User: The target is a bacterial HicB-like antitoxin domain-containing protein.

Target sequence: MVKVKSLSKKILKYTAIFEPAEEGGYVVSVPALPGCVSQGETFEEAVSMIKDAMEGYLEVLKEEKQEIPQEGPNVVITQISVQNPAVSL

Starting nanobody, numbered sequentially along the chain: AVQLQASGGGFVQPGGSLRLSCAASGFTFSVFVMGWFRQAPGKEREFVSYIGHRPGSTYYADSVKGRFTISRDNSKNTVYLQMNSLRAEDTATYYCAKGRSGTHPFTEELVDYWGQGTQVTVSS

Reply: All structures and outcomes here come from computational prediction, not from an assay.

User: Would Val31Ser + Phe32Tyr + Ser101Pro + Thr103Val be a step backward for this binder?

Reply: No, a predicted step forward, and it becomes the running best. In CDR1, Val31 rests against target Glu59 and Val60, whereas Ser31 hydrogen-bonds to target Glu63. Binder Tyr32 and Pro101 both keep their predecessors' contact with target Val60. In CDR3, Val103 trades threonine's hydrogen bond to the target Gly35 backbone for packing against target Val37. Matching a hydroxyl to an acid and nonpolar groups to valines may help, but this variant cannot apportion the credit.

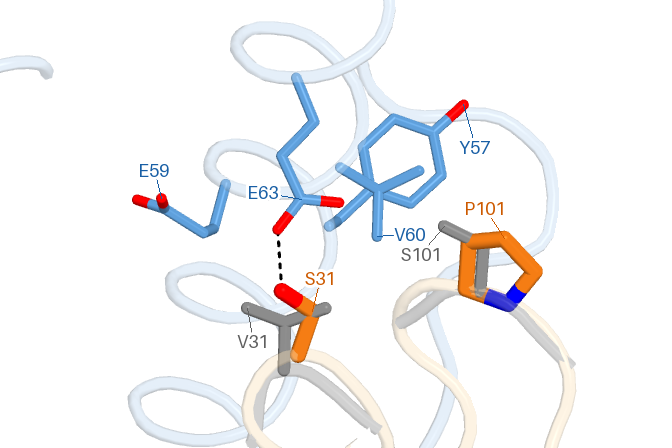
Val31Ser and Ser101Pro near target Tyr57, Glu59, Val60 and Glu63, with old side chains gray, new ones orange and target residues blue. Dashes in these pictures mark polar contacts in a single prediction; the discussion ignores those that don't recur across predictions.

User: Imagine the running best with only Val33Ala + Val103Thr changed. How would its affinity compare?

Reply: Predicted affinity is higher, so both substitutions carry forward. Binder Val33 only grazes target Asp52, and Ala33 has no consistent contact. Binder Thr103 regains the bond to target Gly35 and gives up packing on Val37. Trimming a nonpolar group beside an acid might help, though the contacts offer no clear explanation.

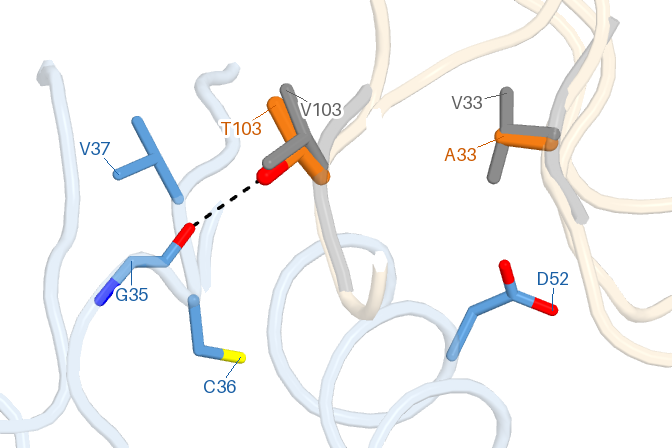
Val103Thr and Val33Ala with target Gly35, Cys36, Val37 and Asp52.

User: What would you expect from Thr103Phe?

Reply: Expect much weaker binding, likely. Binder Thr103 bonds to the backbone of target Gly35, while the phenylalanine version cannot be placed reliably on the target. The ring removes the hydroxyl and may be too bulky to fit beside that target loop.

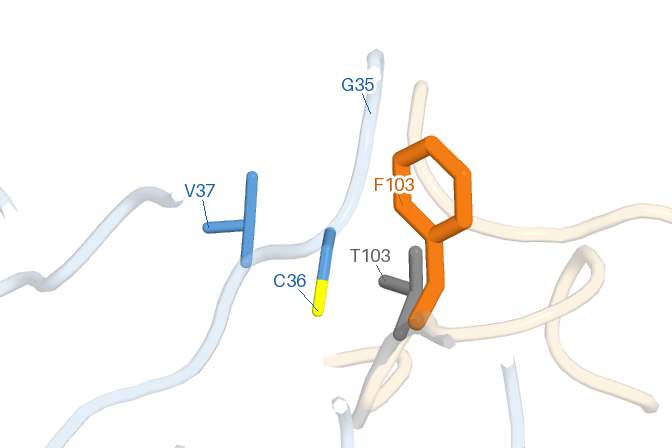
Thr103Phe with target Gly35, Cys36 and Val37.

User: What's the effect of His53Ala + Gly102Thr + His104Tyr + Phe106Tyr?

Reply: Negative, and strongly so in the prediction. In the running best, binder Gly102 and His104 pair backbone to backbone with target Val37. His104 also hydrogen-bonds to target Ser38 and Asp52 and nestles against Met49 and Ala53. Binder Phe106 covers the target strand from Val37 to Gln39, and binder His53 meets the target helix at Asp52 and Gly56. The variant has no dependable binding arrangement. Larger residues may disrupt CDR3's fit between strand and helix, but no single substitution can be blamed.

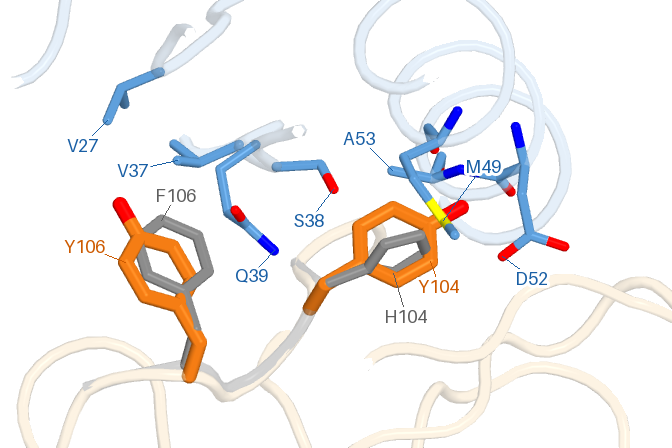
His104Tyr and Phe106Tyr, overlaid on the earlier design's pose, with target Val37, Ser38, Gln39, Met49 and Asp52.

User: Does Thr28Ser weaken or strengthen the association?

Reply: It is predicted to do neither, and Thr28 stays. Both binder residues hydrogen-bond to target Glu63. Threonine also packs against it, but its extra methyl group appears to add little.

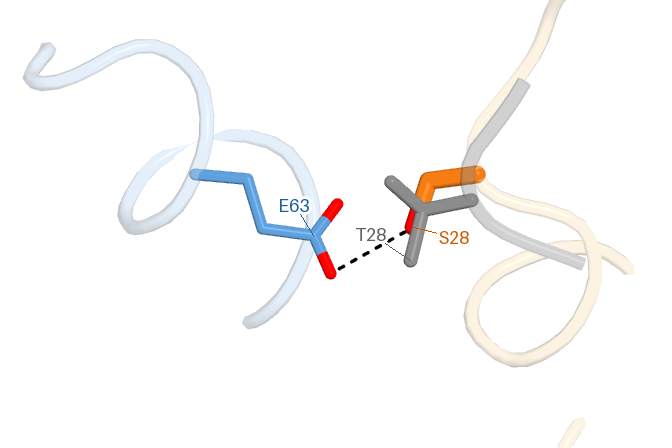
Thr28Ser beside target Glu63.

User: Would Gly52Lys be a step backward?

Reply: Yes, predicted binding worsens sharply. Binder Gly52, in CDR2, lies just within reach of target Asp52, and with lysine no convincing complex emerges. A positive charge near an acid looks attractive, but there may be no room for a long side chain.

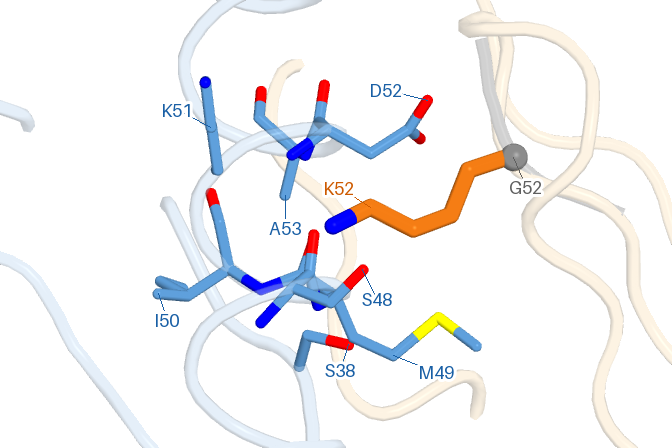
Gly52Lys, overlaid on the earlier design's pose, with target Ser38, Met49, Asp52 and Ala53.

User: Suppose the only differences from the running best are Pro101Ala + Thr103Phe. How would affinity compare?

Reply: Computed affinity is far lower. Binder Pro101 normally leans on target Val60 and binder Thr103 bonds to target Gly35, but this variant's placement is uncertain. Thr103Phe alone already causes a large drop, so this says little about the proline.

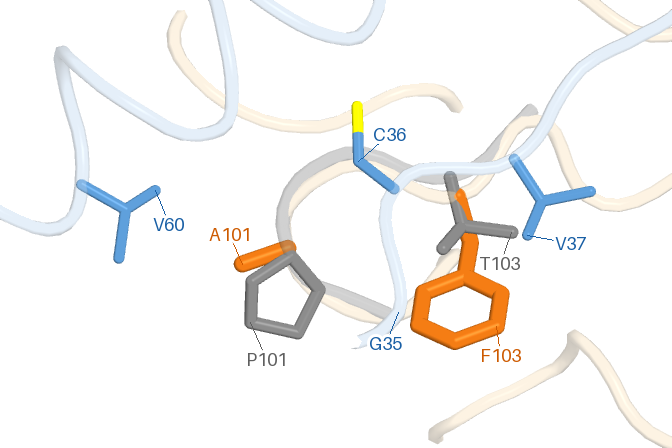
Pro101Ala and Thr103Phe with target Gly35, Cys36, Val37 and Val60.

User: What would you expect if Thr103Val were applied alone?

Reply: Expect stronger binding, probably, and this becomes the running best. Replacing the hydroxyl with a methyl exchanges the bond to target Gly35 for packing on target Val37. At nearly equal size, nonpolar contact seems to be worth more here. The binder now differs from the first variant only by Val33Ala, which points to that substitution as the source of the gain from Val33Ala + Val103Thr.

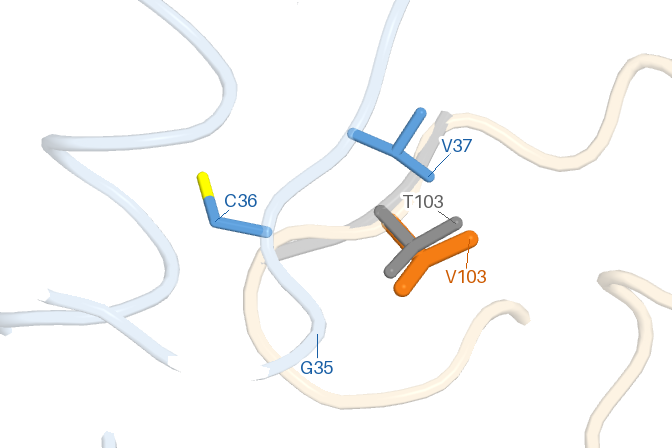
Thr103Val with target Gly35, Cys36 and Val37.

User: What's the effect of Tyr32Phe + Phe106Tyr?

Reply: Neutral, as modelled, so neither is kept. Either ring at binder position 32 sits against target Val60, suggesting that the hydroxyl is dispensable. Binder Tyr106 retains target Ser38 and Gln39 and adds Val37, while binder Val103 and Leu110 lose their packing on that valine. These shifts may offset one another.

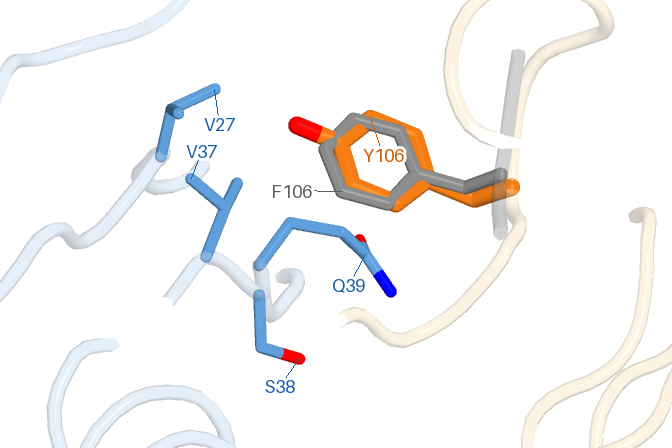
Phe106Tyr with target Val27, Val37, Ser38 and Gln39.

User: Does His53Gly + Val103Ser weaken or strengthen the association?

Reply: It weakens it greatly in the prediction. Binder His53 lies against target Gly56 and bonds through its backbone to target Asp52. Glycine hardly reaches that aspartate, and neighboring binder Arg54 loses its own backbone bond to it. Binder Ser103 swaps packing on target Val37 for a bond to the Gly35 backbone. A more flexible CDR2 and the lost nonpolar contact could both contribute.

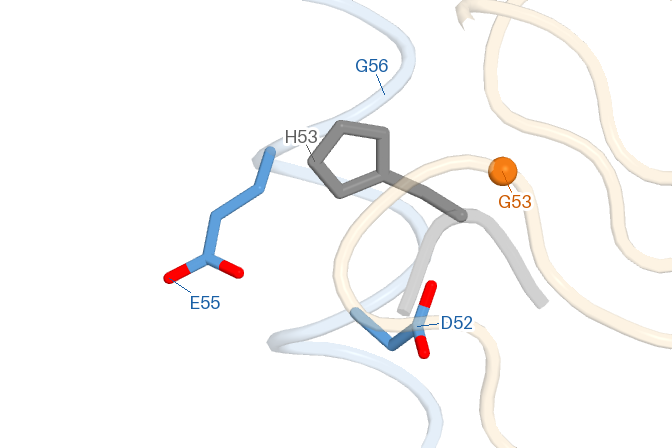
His53Gly with target Asp52, Glu55 and Gly56.

User: Imagine Thr28Leu + Tyr50Leu + His53Tyr + Val103Leu on the running best. How would affinity compare?

Reply: Predicted affinity is much lower. Binder Leu28 still touches target Glu63, and binder Tyr53 keeps the contacts with target Asp52 and Gly56 while adding Glu55. However, binder Leu50 loses tyrosine's hydrogen bonds to target Ser38 and Gln39 and only brushes Met49. Binder Leu103 shifts from target Val37 to Gly35 and Cys36. Binder Gly102 and His104 lose their backbone pairing with target Val37, and binder Tyr59 loses its bond to target Glu41. A poorer hold on the target strand is a plausible cause.

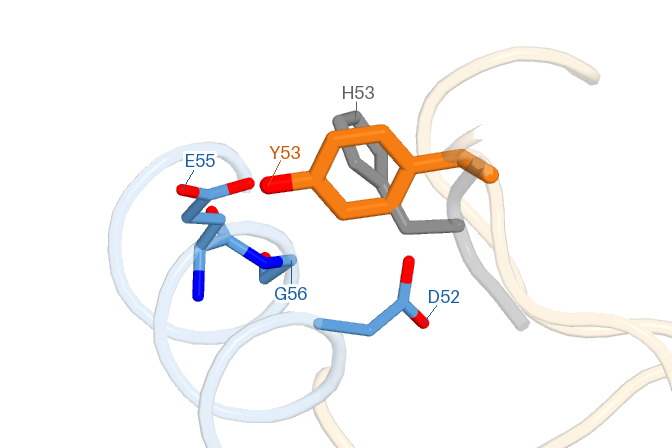
His53Tyr with target Asp52, Glu55 and Gly56.

User: What would you expect from His53Arg + Ser57Tyr?

Reply: Expect far weaker binding, likely. Binder Arg53 gains a salt bridge to target Glu55. Binder Tyr57 spreads over target Ser48, Met49 and Asp52 but lacks serine's hydrogen bond to that aspartate. Binder Arg54's backbone bond to it also disappears, as does packing by binder Tyr59 on target Glu45 and by binder Val103 on target Val37. The new contacts apparently cannot repay these losses.

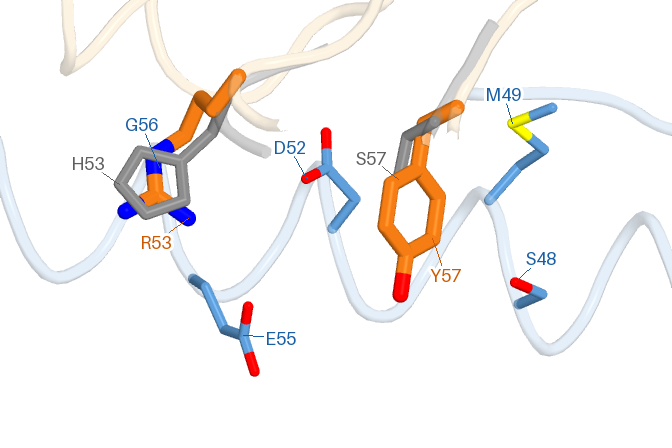
His53Arg and Ser57Tyr with target Ser48, Met49, Asp52, Glu55 and Gly56.

User: What's the effect of Tyr32Val + Gly102Ser?

Reply: Negative, by a wide computed margin. Binder Tyr32 ordinarily covers target Val60, and binder Gly102 pairs with the target Val37 backbone. The variant's contacts are too uncertain to read. Valine may lack the ring's reach, or even a small side chain at 102 may obstruct the close backbone approach.

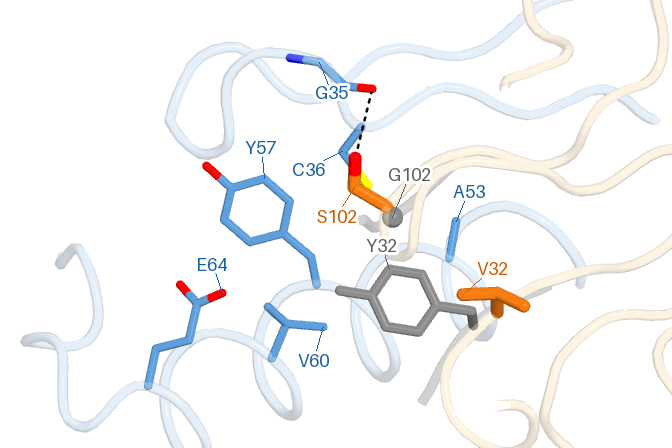
Gly102Ser and Tyr32Val with target Gly35, Cys36, Ala53, Tyr57 and Val60.

User: Does Tyr32Arg + Tyr50His + Ser57Tyr + Gly102Thr weaken or strengthen the association?

Reply: It is predicted to weaken it severely. The original binder residues engage target Val60, the Ser38 and Gln39 pair, Asp52 and Val37, respectively, so helix and strand contacts are altered together. No trustworthy arrangement results, leaving the cause unresolved. Every variant replacing binder Gly102 so far fares badly, though always with other substitutions present.

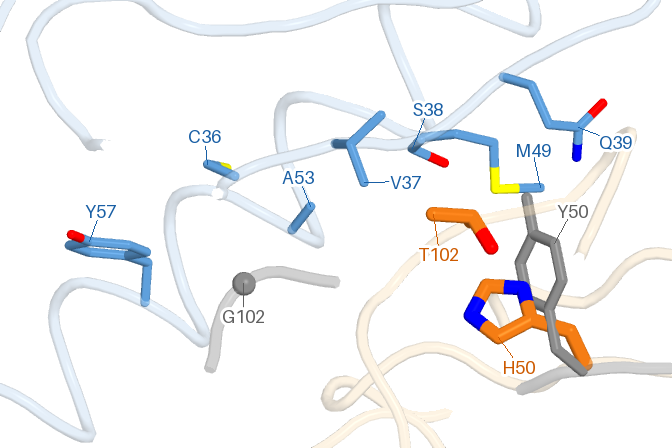
Gly102Thr and Tyr50His, overlaid on the earlier design's pose, with target Cys36, Val37, Ser38, Gln39 and Met49.

User: Would Ser57Tyr + Leu110Gln be a step backward?

Reply: Yes, modelled binding worsens greatly. Binder Tyr57 again replaces a hydrogen bond to target Asp52 with broader packing, while polar Gln110 scarcely meets target Val37, where leucine packs. Binder His53 gains helix contacts, but binder Tyr50 and Tyr59 lose their bonds to target Gln39 and Glu41. Either bulk at 57 or polarity at 110 could be responsible.

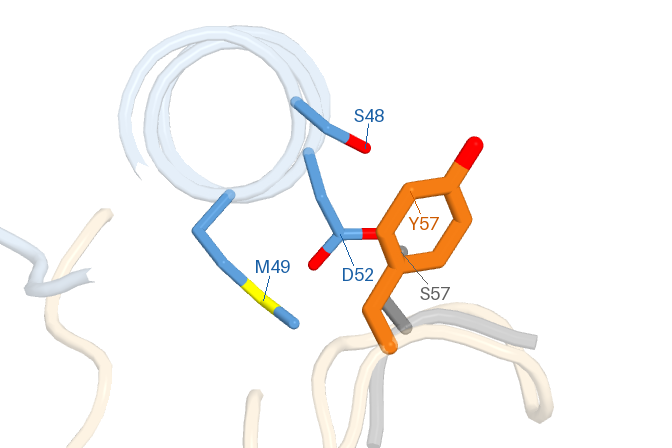
Ser57Tyr with target Ser48, Met49 and Asp52.

User: Picture the running best with only Arg54Lys + Ser57Arg. How would affinity compare?

Reply: Predicted affinity is lower, so the running best stands. Binder Lys54 preserves the salt bridge to target Glu55 and the backbone bond to Asp52, but loses arginine's packing on that aspartate. Binder Arg57 lies against target Met49 and Asp52, yet hydrogen-bonds to Ser48 instead. Losing serine's bond to target Asp52 may again matter, although neither substitution is isolated.

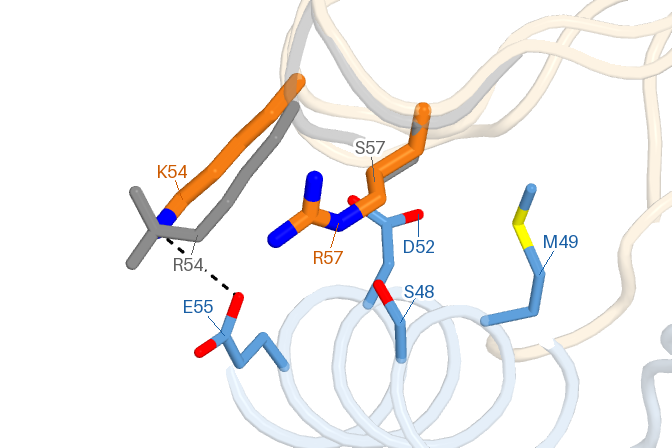
Arg54Lys and Ser57Arg with target Ser48, Met49, Asp52 and Glu55.

User: Which design ranks best overall, and what does this target want from a binder?

Reply: The best carries Val31Ser + Phe32Tyr + Val33Ala + Ser101Pro + Thr103Val. It is predicted to bind far better than the start, with a confidently modelled interface.

Its sequence: AVQLQASGGGFVQPGGSLRLSCAASGFTFSSYAMGWFRQAPGKEREFVSYIGHRPGSTYYADSVKGRFTISRDNSKNTVYLQMNSLRAEDTATYYCAKGRPGVHPFTEELVDYWGQGTQVTVSS

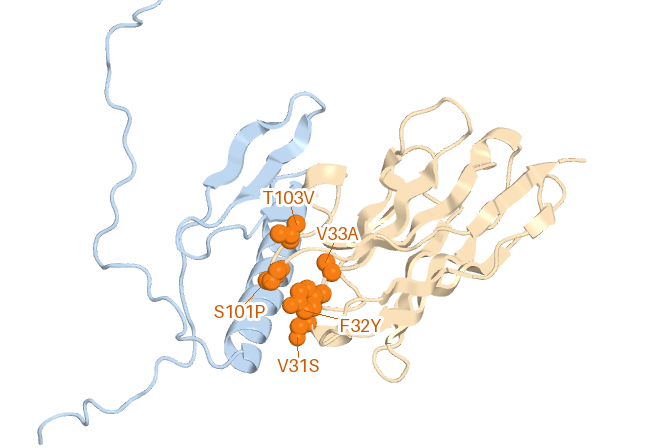
The final complex, with the target pale blue, the binder pale orange and side chains that differ from the start as orange spheres.

Along the target strand from Val37 to Gln39, the predictions favor backbone pairing by binder Gly102 and His104, a compact nonpolar valine at 103, an aromatic ring at 106, leucine at 110 and hydrogen bonds from Tyr50. Nearby, binder Tyr59 and Lys65 engage target Glu41.

Against the target helix, they favor keeping the hydrogen bonds to Asp52 from binder Ser57, His104 and the backbones of His53 and Arg54, with a positive side chain at 54 facing target Glu55. Small residues suit binder positions 33 and 52. Rings at binder 32 and 101 cover target Val60, and small hydroxyl side chains at 28 and 31 meet target Glu63.

The predictions most clearly disfavor lysine at binder 52 and phenylalanine at 103. Replacing binder Gly102, Tyr50 or His53, or enlarging Ser57, also looks risky, though that evidence comes only from combined substitutions.